Q: What surface of the target does the binder cover? The target is a HEPN domain-containing protein, and the binder is a 63-residue minibinder.

Target sequence: MASQRTCDAVIIAGRMSKANEFFDAAGHLGDEMPNAAGDLYVDAGVAASDVICCLRLGVHSNTGNHAEAAALLKRADSGSERHLNTLLNLKNKAAYTHQHLTSAELKRMTRAAQHLVEAARLALASRG

Starting binder sequence: MTYREGTQELFRLTRPLLRERREVAAAMKADDASPEDRERLRRAQEEANAIAADYLARFRENN

Modelled complex:
């Protein structure tokens, strides 16, 4: 993959902090601000994916290509890839259609982001 | 400013606006919303959106 970067402890810690805090921010905004919450869930999931990829592969994808990010995540942790795809697909749909995410779509995003953030936390904890 | 500090600031600034939006939405469901209630909802939504947009702009991706 031409769009990958190597990792260090500072990158991993920063991405993990971003994942945790953006996930919490999305939950706070919730159904009251569904598109902002969705944006934060996507960013949390991408940051979590970077943590997982860094810890399992030593690299993470650049932020410019979502298909490449999902493929890299599949290599790092195949059980996580579908969750990243859920986030990215729903973000694209909301942006493309000029419509608010529905409550059901936002719940799907919450669950997908939760799985990714938890997977990243577990991967980080197991390095100890 | 750390991600945690930014998140705490987001919570502080938006919590009363989101509460107000929820109250007005309940009044609208009860068919009890005044014209001023509808304006309060609009203003609260706009202000919350602006605060969230600023949060995202300040803390979005430093790849």
């Amino acid at each position: 993959m031409a769009s990958q970067r190597t990792c260090d402890a500072v990158i991993i810690a920063g991405r993990m902090s971003k994942a945790n805090e953006f996930f919490d921010a999305a939950g706070h905004l919730g159904d009251e601000m569904p598109n902002a919450a969705g944006d934060l869930y996507v960013d949390a999931g991408v940051a979590a994916s970077d943590v997982i990829c860094c810890l399992r592969l030593g690299v993470h994808s650049n932020t410019g290509n979502h298909a490449e990010a999902a493929a890299l995540l599949k290599r790092a942790d195949s059980g996580s890839e579908r969750h990243l795809n859920t986030l990215l697909n729903l973000k694209n749909k909301a942006a493309y259609t000029h419509q608010h995410l529905t409550s059901a779509e936002l719940k799907r995003m919450t669950r997908a982001a939760q799985h990714l953030v938890e997977a990243a936390r577990l991967a980080l904890a197991s390095r100890g | 400013m750390t991600y945690r500090e930014g998140t705490q600031e987001l919570f502080r600034l938006t919590r009363p606006l989101l509460r107000e939006r929820r109250e007005v939405a309940a009044a609208m469901k009860a068919d009890d919303a005044s014209p001023e209630d509808r304006e309060r909802l609009r203003r609260a939504q706009e202000e919350a959106n602006a605060i969230a947009a600023d949060y995202l702009a300040r803390f979005r991706e430093n790849n």

A: The binder's two helices cover a mostly helical face. Target residues F22, A25, L29, M33 and L40 offer nonpolar surface, alongside K18, H28 and the acidic E21, D24, E32 and D43. Every structure and binding outcome here is computed, not measured. Each step is compared with the parent sequence, the best design so far, and substitutions are always in the binder.

Q: Should T to R at position 7 be considered a gain-of-binding variant?

A: No, it is predicted to lose binding. Binder T7, in the first helix, hydrogen-bonds to target E21. Arginine could in principle pair with that acid, but the variant has no reliable placement, perhaps because the long side chain lacks room.

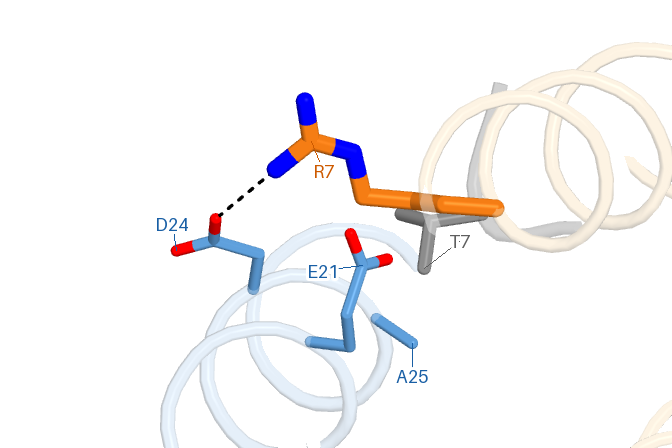
T to R at position 7, with the old side chain gray, the new one orange, and target E21, D24 and A25 blue. Each close-up shows one of several predicted models, with close polar atoms joined by dashes; the discussion ignores those that don't recur across predictions.

Q: Does T to R at position 7, together with T to Y at position 14, reduce the binder's hold?

A: Yes, the predicted hold is reduced. Both first-helix threonines make hydrogen bonds, T7 to target E21 and T14 to target H28. With two bulky replacements the pose is uncertain, and the tyrosine's own effect is unclear.

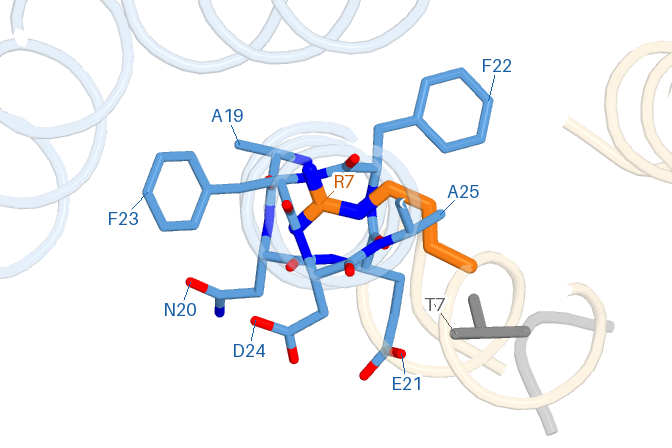
T to R at position 7, overlaid on the parent's pose near target E21, F22, D24 and A25.

Q: Is N to L at position 63 better, worse or the same for binding?

A: About the same in the prediction, so the parent sequence stays. At the binder's tail end, either residue only grazes target R15.

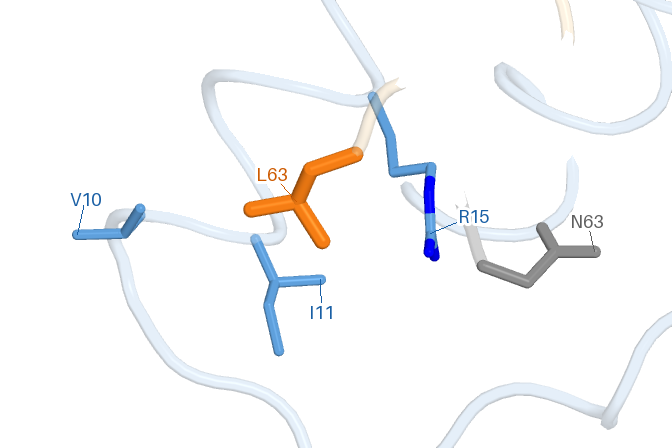
N to L at position 63 near target V10, I11 and R15, with the parent overlaid on the new pose.

Q: Does R to N at position 22 gain binding?

A: No, it is expected to lose binding. Binder R22 only brushes target E32, yet the variant cannot be placed with confidence. Losing a positive charge near an acid may matter, but so faint a contact explains little.

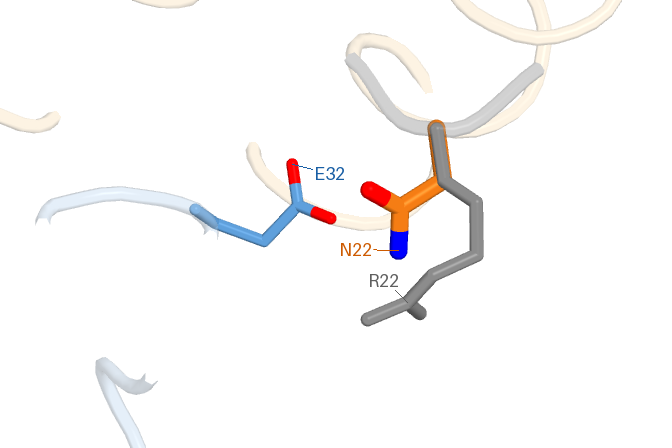
R to N at position 22, overlaid on the parent's pose beside target E32.

Q: Does L to V at position 18 loosen the hold?

A: Yes, the modelled hold is looser. Binder L18, in the first helix, nestles among target H28, L29, E32 and M33. Valine gives no dependable pose, plausibly because it is shorter and less suited to a helix.

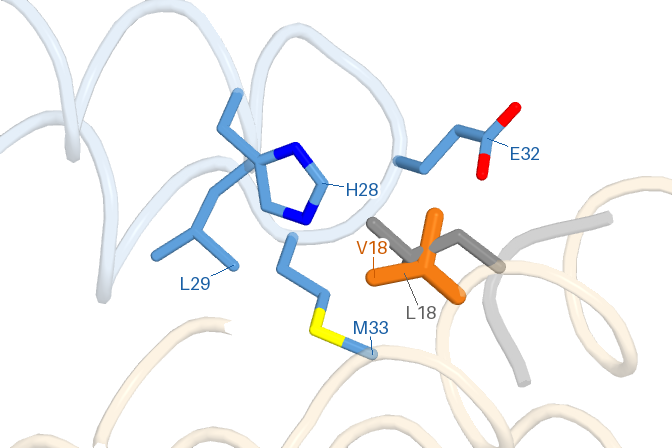
L to V at position 18, with target H28, L29, E32 and M33.

Q: How does combining Y to P at position 3, T to L at position 7 and F to M at position 11 compare?

A: Predicted binding is worse. Binder Y3 rests on target S17, K18, E21 and F22, binder T7 bonds to target E21, and binder F11 covers target D24, A25 and H28. The new contacts are uncertain. Proline may disturb the helix, but no single substitution can be blamed.

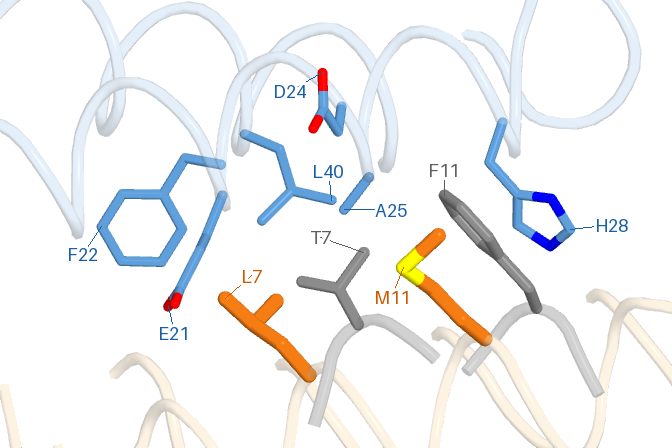
F to M at position 11 and T to L at position 7, near target E21, D24, A25 and H28.

Q: Is A to W at position 52, with E to W at position 61, a gain-of-binding variant?

A: No, it loses predicted binding. Binder A52, in the second helix, lightly touches target L29, M33 and A36, while binder E61 has no lasting contact. The variant finds no clear pose. Crowding at position 52 is one possible cause.

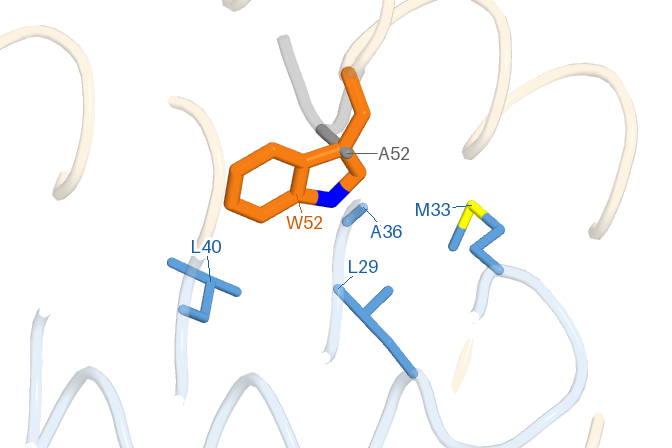
A to W at position 52, with target L29, M33, A36 and L40.

Q: Do R to Y at position 21, Y to D at position 55 and E to W at position 61 weaken the hold?

A: Yes, the computed hold weakens. Binder R21 forms a salt bridge and a hydrogen bond with target E32, and binder Y55 lies against target F22, A25 and L40. The new pose is unresolved. Removing the bridge and putting an acid on nonpolar surface could both contribute.

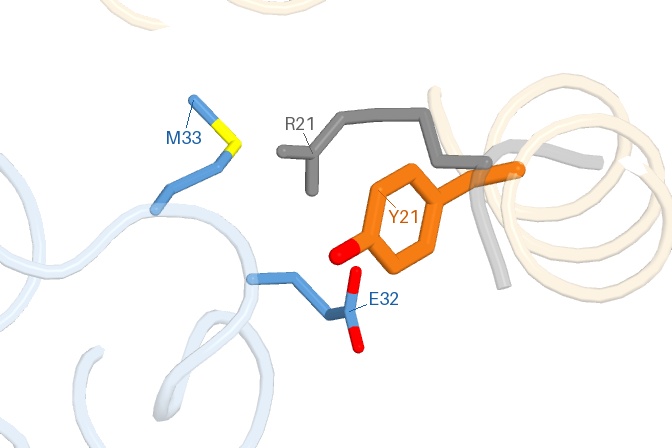
R to Y at position 21, overlaid on the parent's pose near target E32 and M33.

Q: Is F to K at position 11 better, worse or the same?

A: Far better in the prediction, and it becomes the parent sequence. Phenylalanine lies against target D24, A25 and H28. Lysine keeps the H28 contact and forms a salt bridge with D24, which suggests this site rewards a complementary charge. Nearby, binder T7 shifts its hydrogen bond to the backbone of target E21.

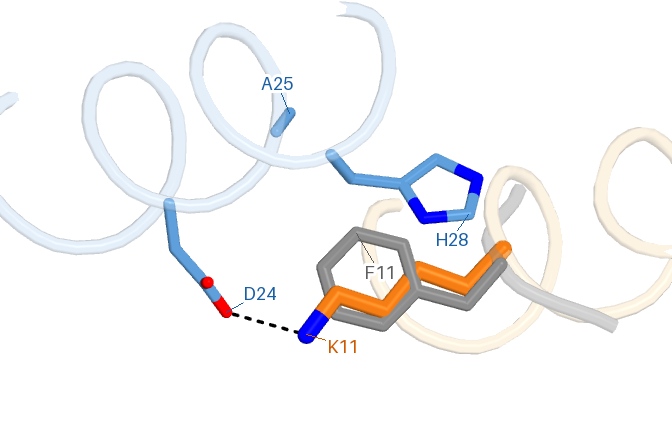
F to K at position 11, with target D24, A25 and H28.

Q: Does K to M at position 11 gain binding?

A: No, it is predicted to lose binding, so lysine stays. Methionine still touches target D24 and H28 but cannot form the salt bridge. Since both side chains are long and flexible, this points to charge as the useful feature.

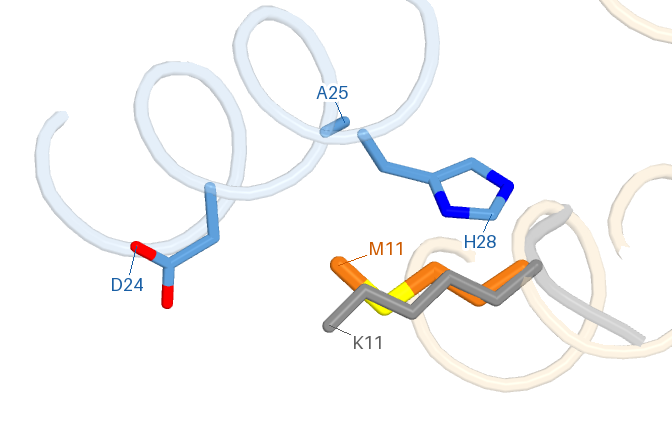
K to M at position 11, with target D24, A25 and H28.

Q: Does F to L at position 59 reduce the hold?

A: Yes, the expected hold is reduced. Either residue reaches target F22 from the second helix, but with leucine, binder Y55 loses its own contact there. The phenylalanine ring may help organize an aromatic cluster.

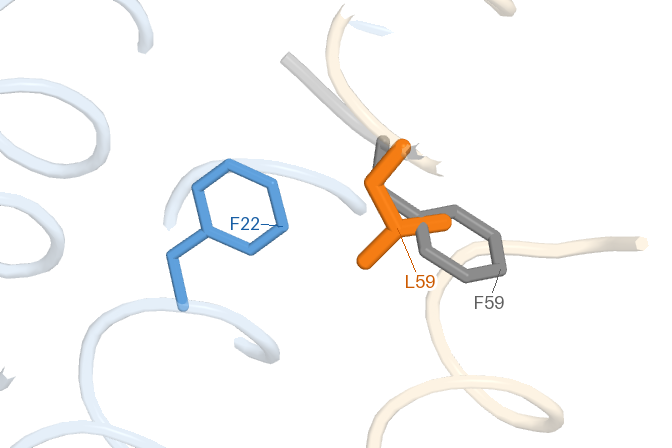
F to L at position 59, with target F22.

Q: How does R to I at position 21, with A to K at position 25, compare?

A: Predicted binding is far better, and both enter the parent sequence. Isoleucine still leans on target E32, though arginine's hydrogen bond to that backbone goes. Binder K25 bonds to the backbone of target D31, where alanine has no stable contact. Extending the first helix's grip may help, but the two effects cannot be separated.

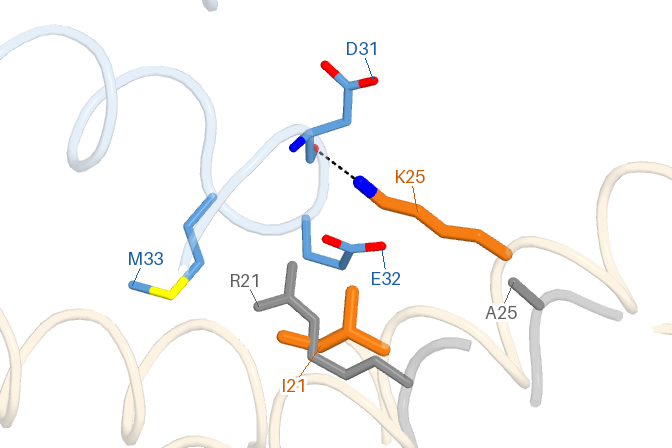
R to I at position 21 and A to K at position 25, with target D31, E32 and M33.

Q: Should Y to I at position 3 count as a gain of binding?

A: Yes, it gains predicted binding and is carried forward. Isoleucine keeps tyrosine's contacts with target K18, E21 and F22 and drops S17. A compact nonpolar residue may fit more easily, though the contacts alone do not explain the gain.

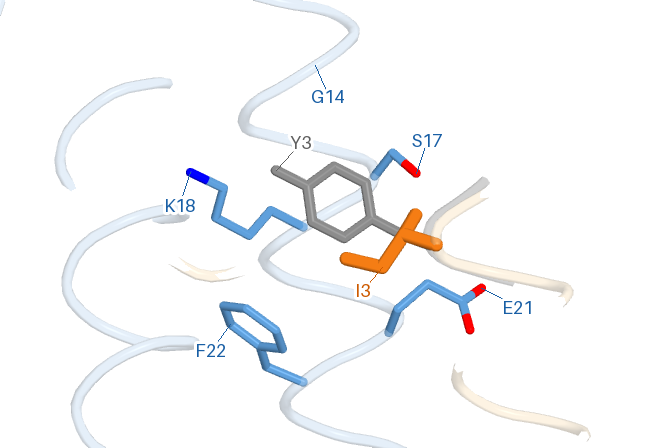
Y to I at position 3, with target S17, K18, E21 and F22.

Q: Does R to V at position 4 loosen the hold?

A: No, the modelled hold is essentially unaffected, and the parent sequence stays. Both residues rest against target E21, so the charge seems dispensable here.

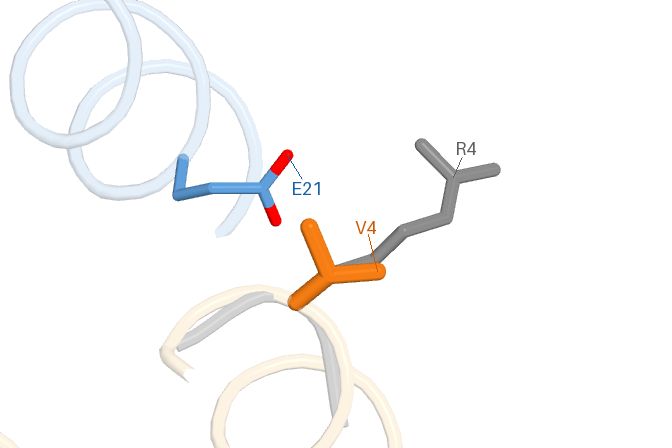
R to V at position 4, with target E21.

Q: Taken together, are L to I at position 10, T to S at position 14 and L to G at position 18 better, worse or the same?

A: Far worse, by prediction. In the parent sequence, these first-helix residues cover target A25, H28, L29 and E32, while the variant has no trustworthy pose. Glycine removes a side chain and tends to destabilize helices, but all three substitutions may contribute.

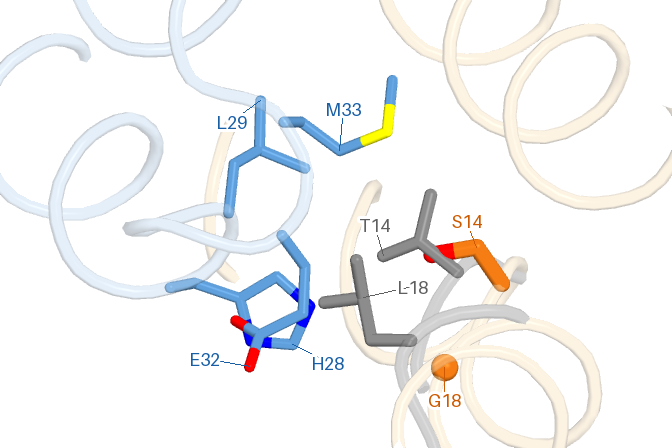
L to G at position 18 and T to S at position 14, overlaid on the parent's pose near target H28, L29, E32 and M33.

Q: Does R to K at position 22, with A to W at position 48, gain binding?

A: No, the predicted loss is large. Binder R22 now has a salt bridge to target E32, which its replacement lacks. Tryptophan reaches target L29 and E32 as well as alanine's partner M33, while binder L18 loses L29 and E32. The big ring may displace useful packing, though its share of the loss is unknown.

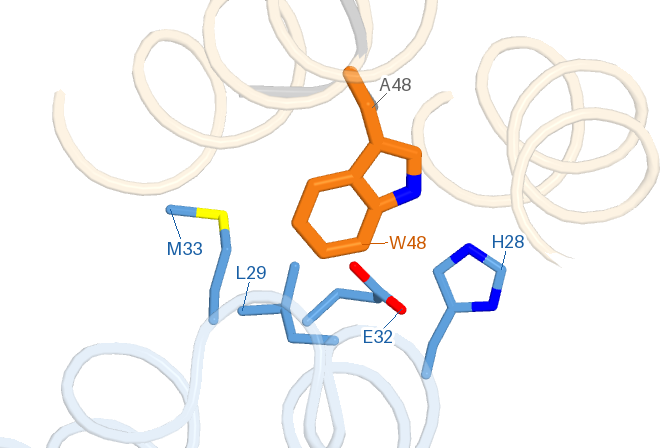
A to W at position 48 near target L29, E32 and M33, with the parent overlaid on the new pose.

Q: Do D to G at position 31, A to L at position 52 and E to P at position 61 reduce the hold?

A: No, the predicted hold becomes firmer, and all three join the parent sequence. Binder L52 settles against target L29, which alanine only skims. In the binder's loops, P61 gains a backbone hydrogen bond to target K18, while position 31 makes no persistent contact either way. Binder K11 also adds contacts, though some others disappear, including binder Y55 with target L40. The credit belongs to the set.

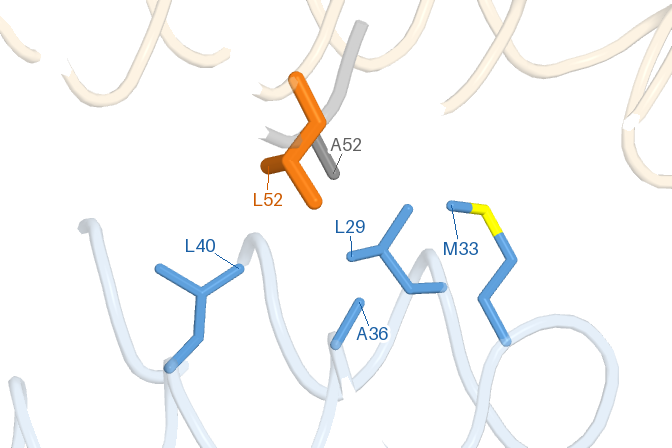
A to L at position 52, with target L29, M33, A36 and L40.

Q: Is F to R at position 59 better, worse or the same?

A: Worse in the prediction, so phenylalanine stays. Arginine still touches target F22, but the backbone hydrogen bonds from binder positions 59, 60 and 61 to target K18 vanish. As with leucine, simply reaching F22 seems insufficient without the ring.

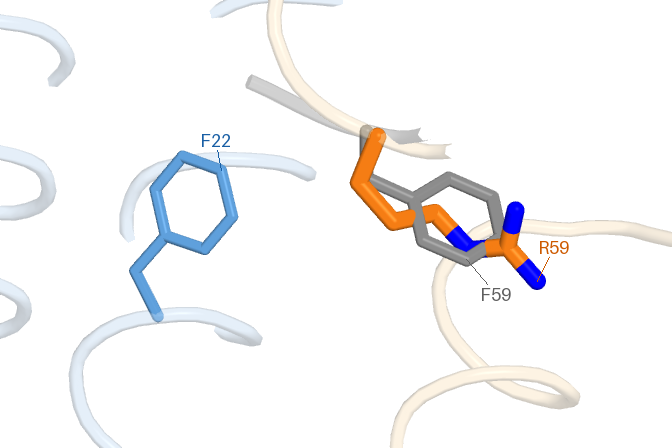
F to R at position 59, with target F22.

Q: Which design is best overall?

A: The current parent sequence, which is predicted to bind far better than the start and has a confidently modelled interface. Its new residues are I3, K11, I21, K25, G31, L52 and P61.

Final binder sequence: MTIREGTQELKRLTRPLLREIREVKAAMKAGDASPEDRERLRRAQEEANAILADYLARFRPNN

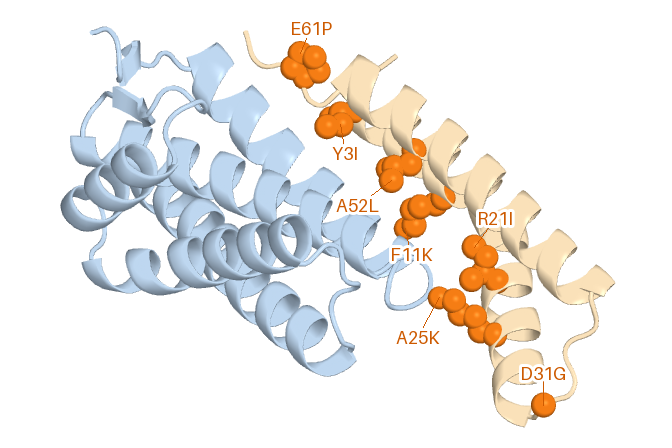
The whole final complex, with the target pale blue, the binder pale orange and side chains that differ from the start as orange spheres.

Q: What does this target want from a binder?

A: Along the first helix, the predictions favor isoleucine at position 3 against target K18, E21 and F22, a small threonine at 7, and leucine at 18 among target H28, L29, E32 and M33. The clearest preference is a positive lysine at 11, facing target D24. Binder T14 supplies a hydrogen bond to target H28. Around target E32, they favor arginine at 22, plus isoleucine at 21 and lysine at 25 as a pair.

On the second helix and tail, they favor aromatic residues at 55 and especially 59 against target F22. Leucine at 52 on target L29 and proline at 61 near target K18 are supported only as part of a set.

The predictions argue against arginine at 7, shortening the side chain at 18, dropping the charge at 11 or 22, and losing the ring at 59. Tryptophan at 48 or 52 also looks unfavorable, though each appears only alongside another substitution.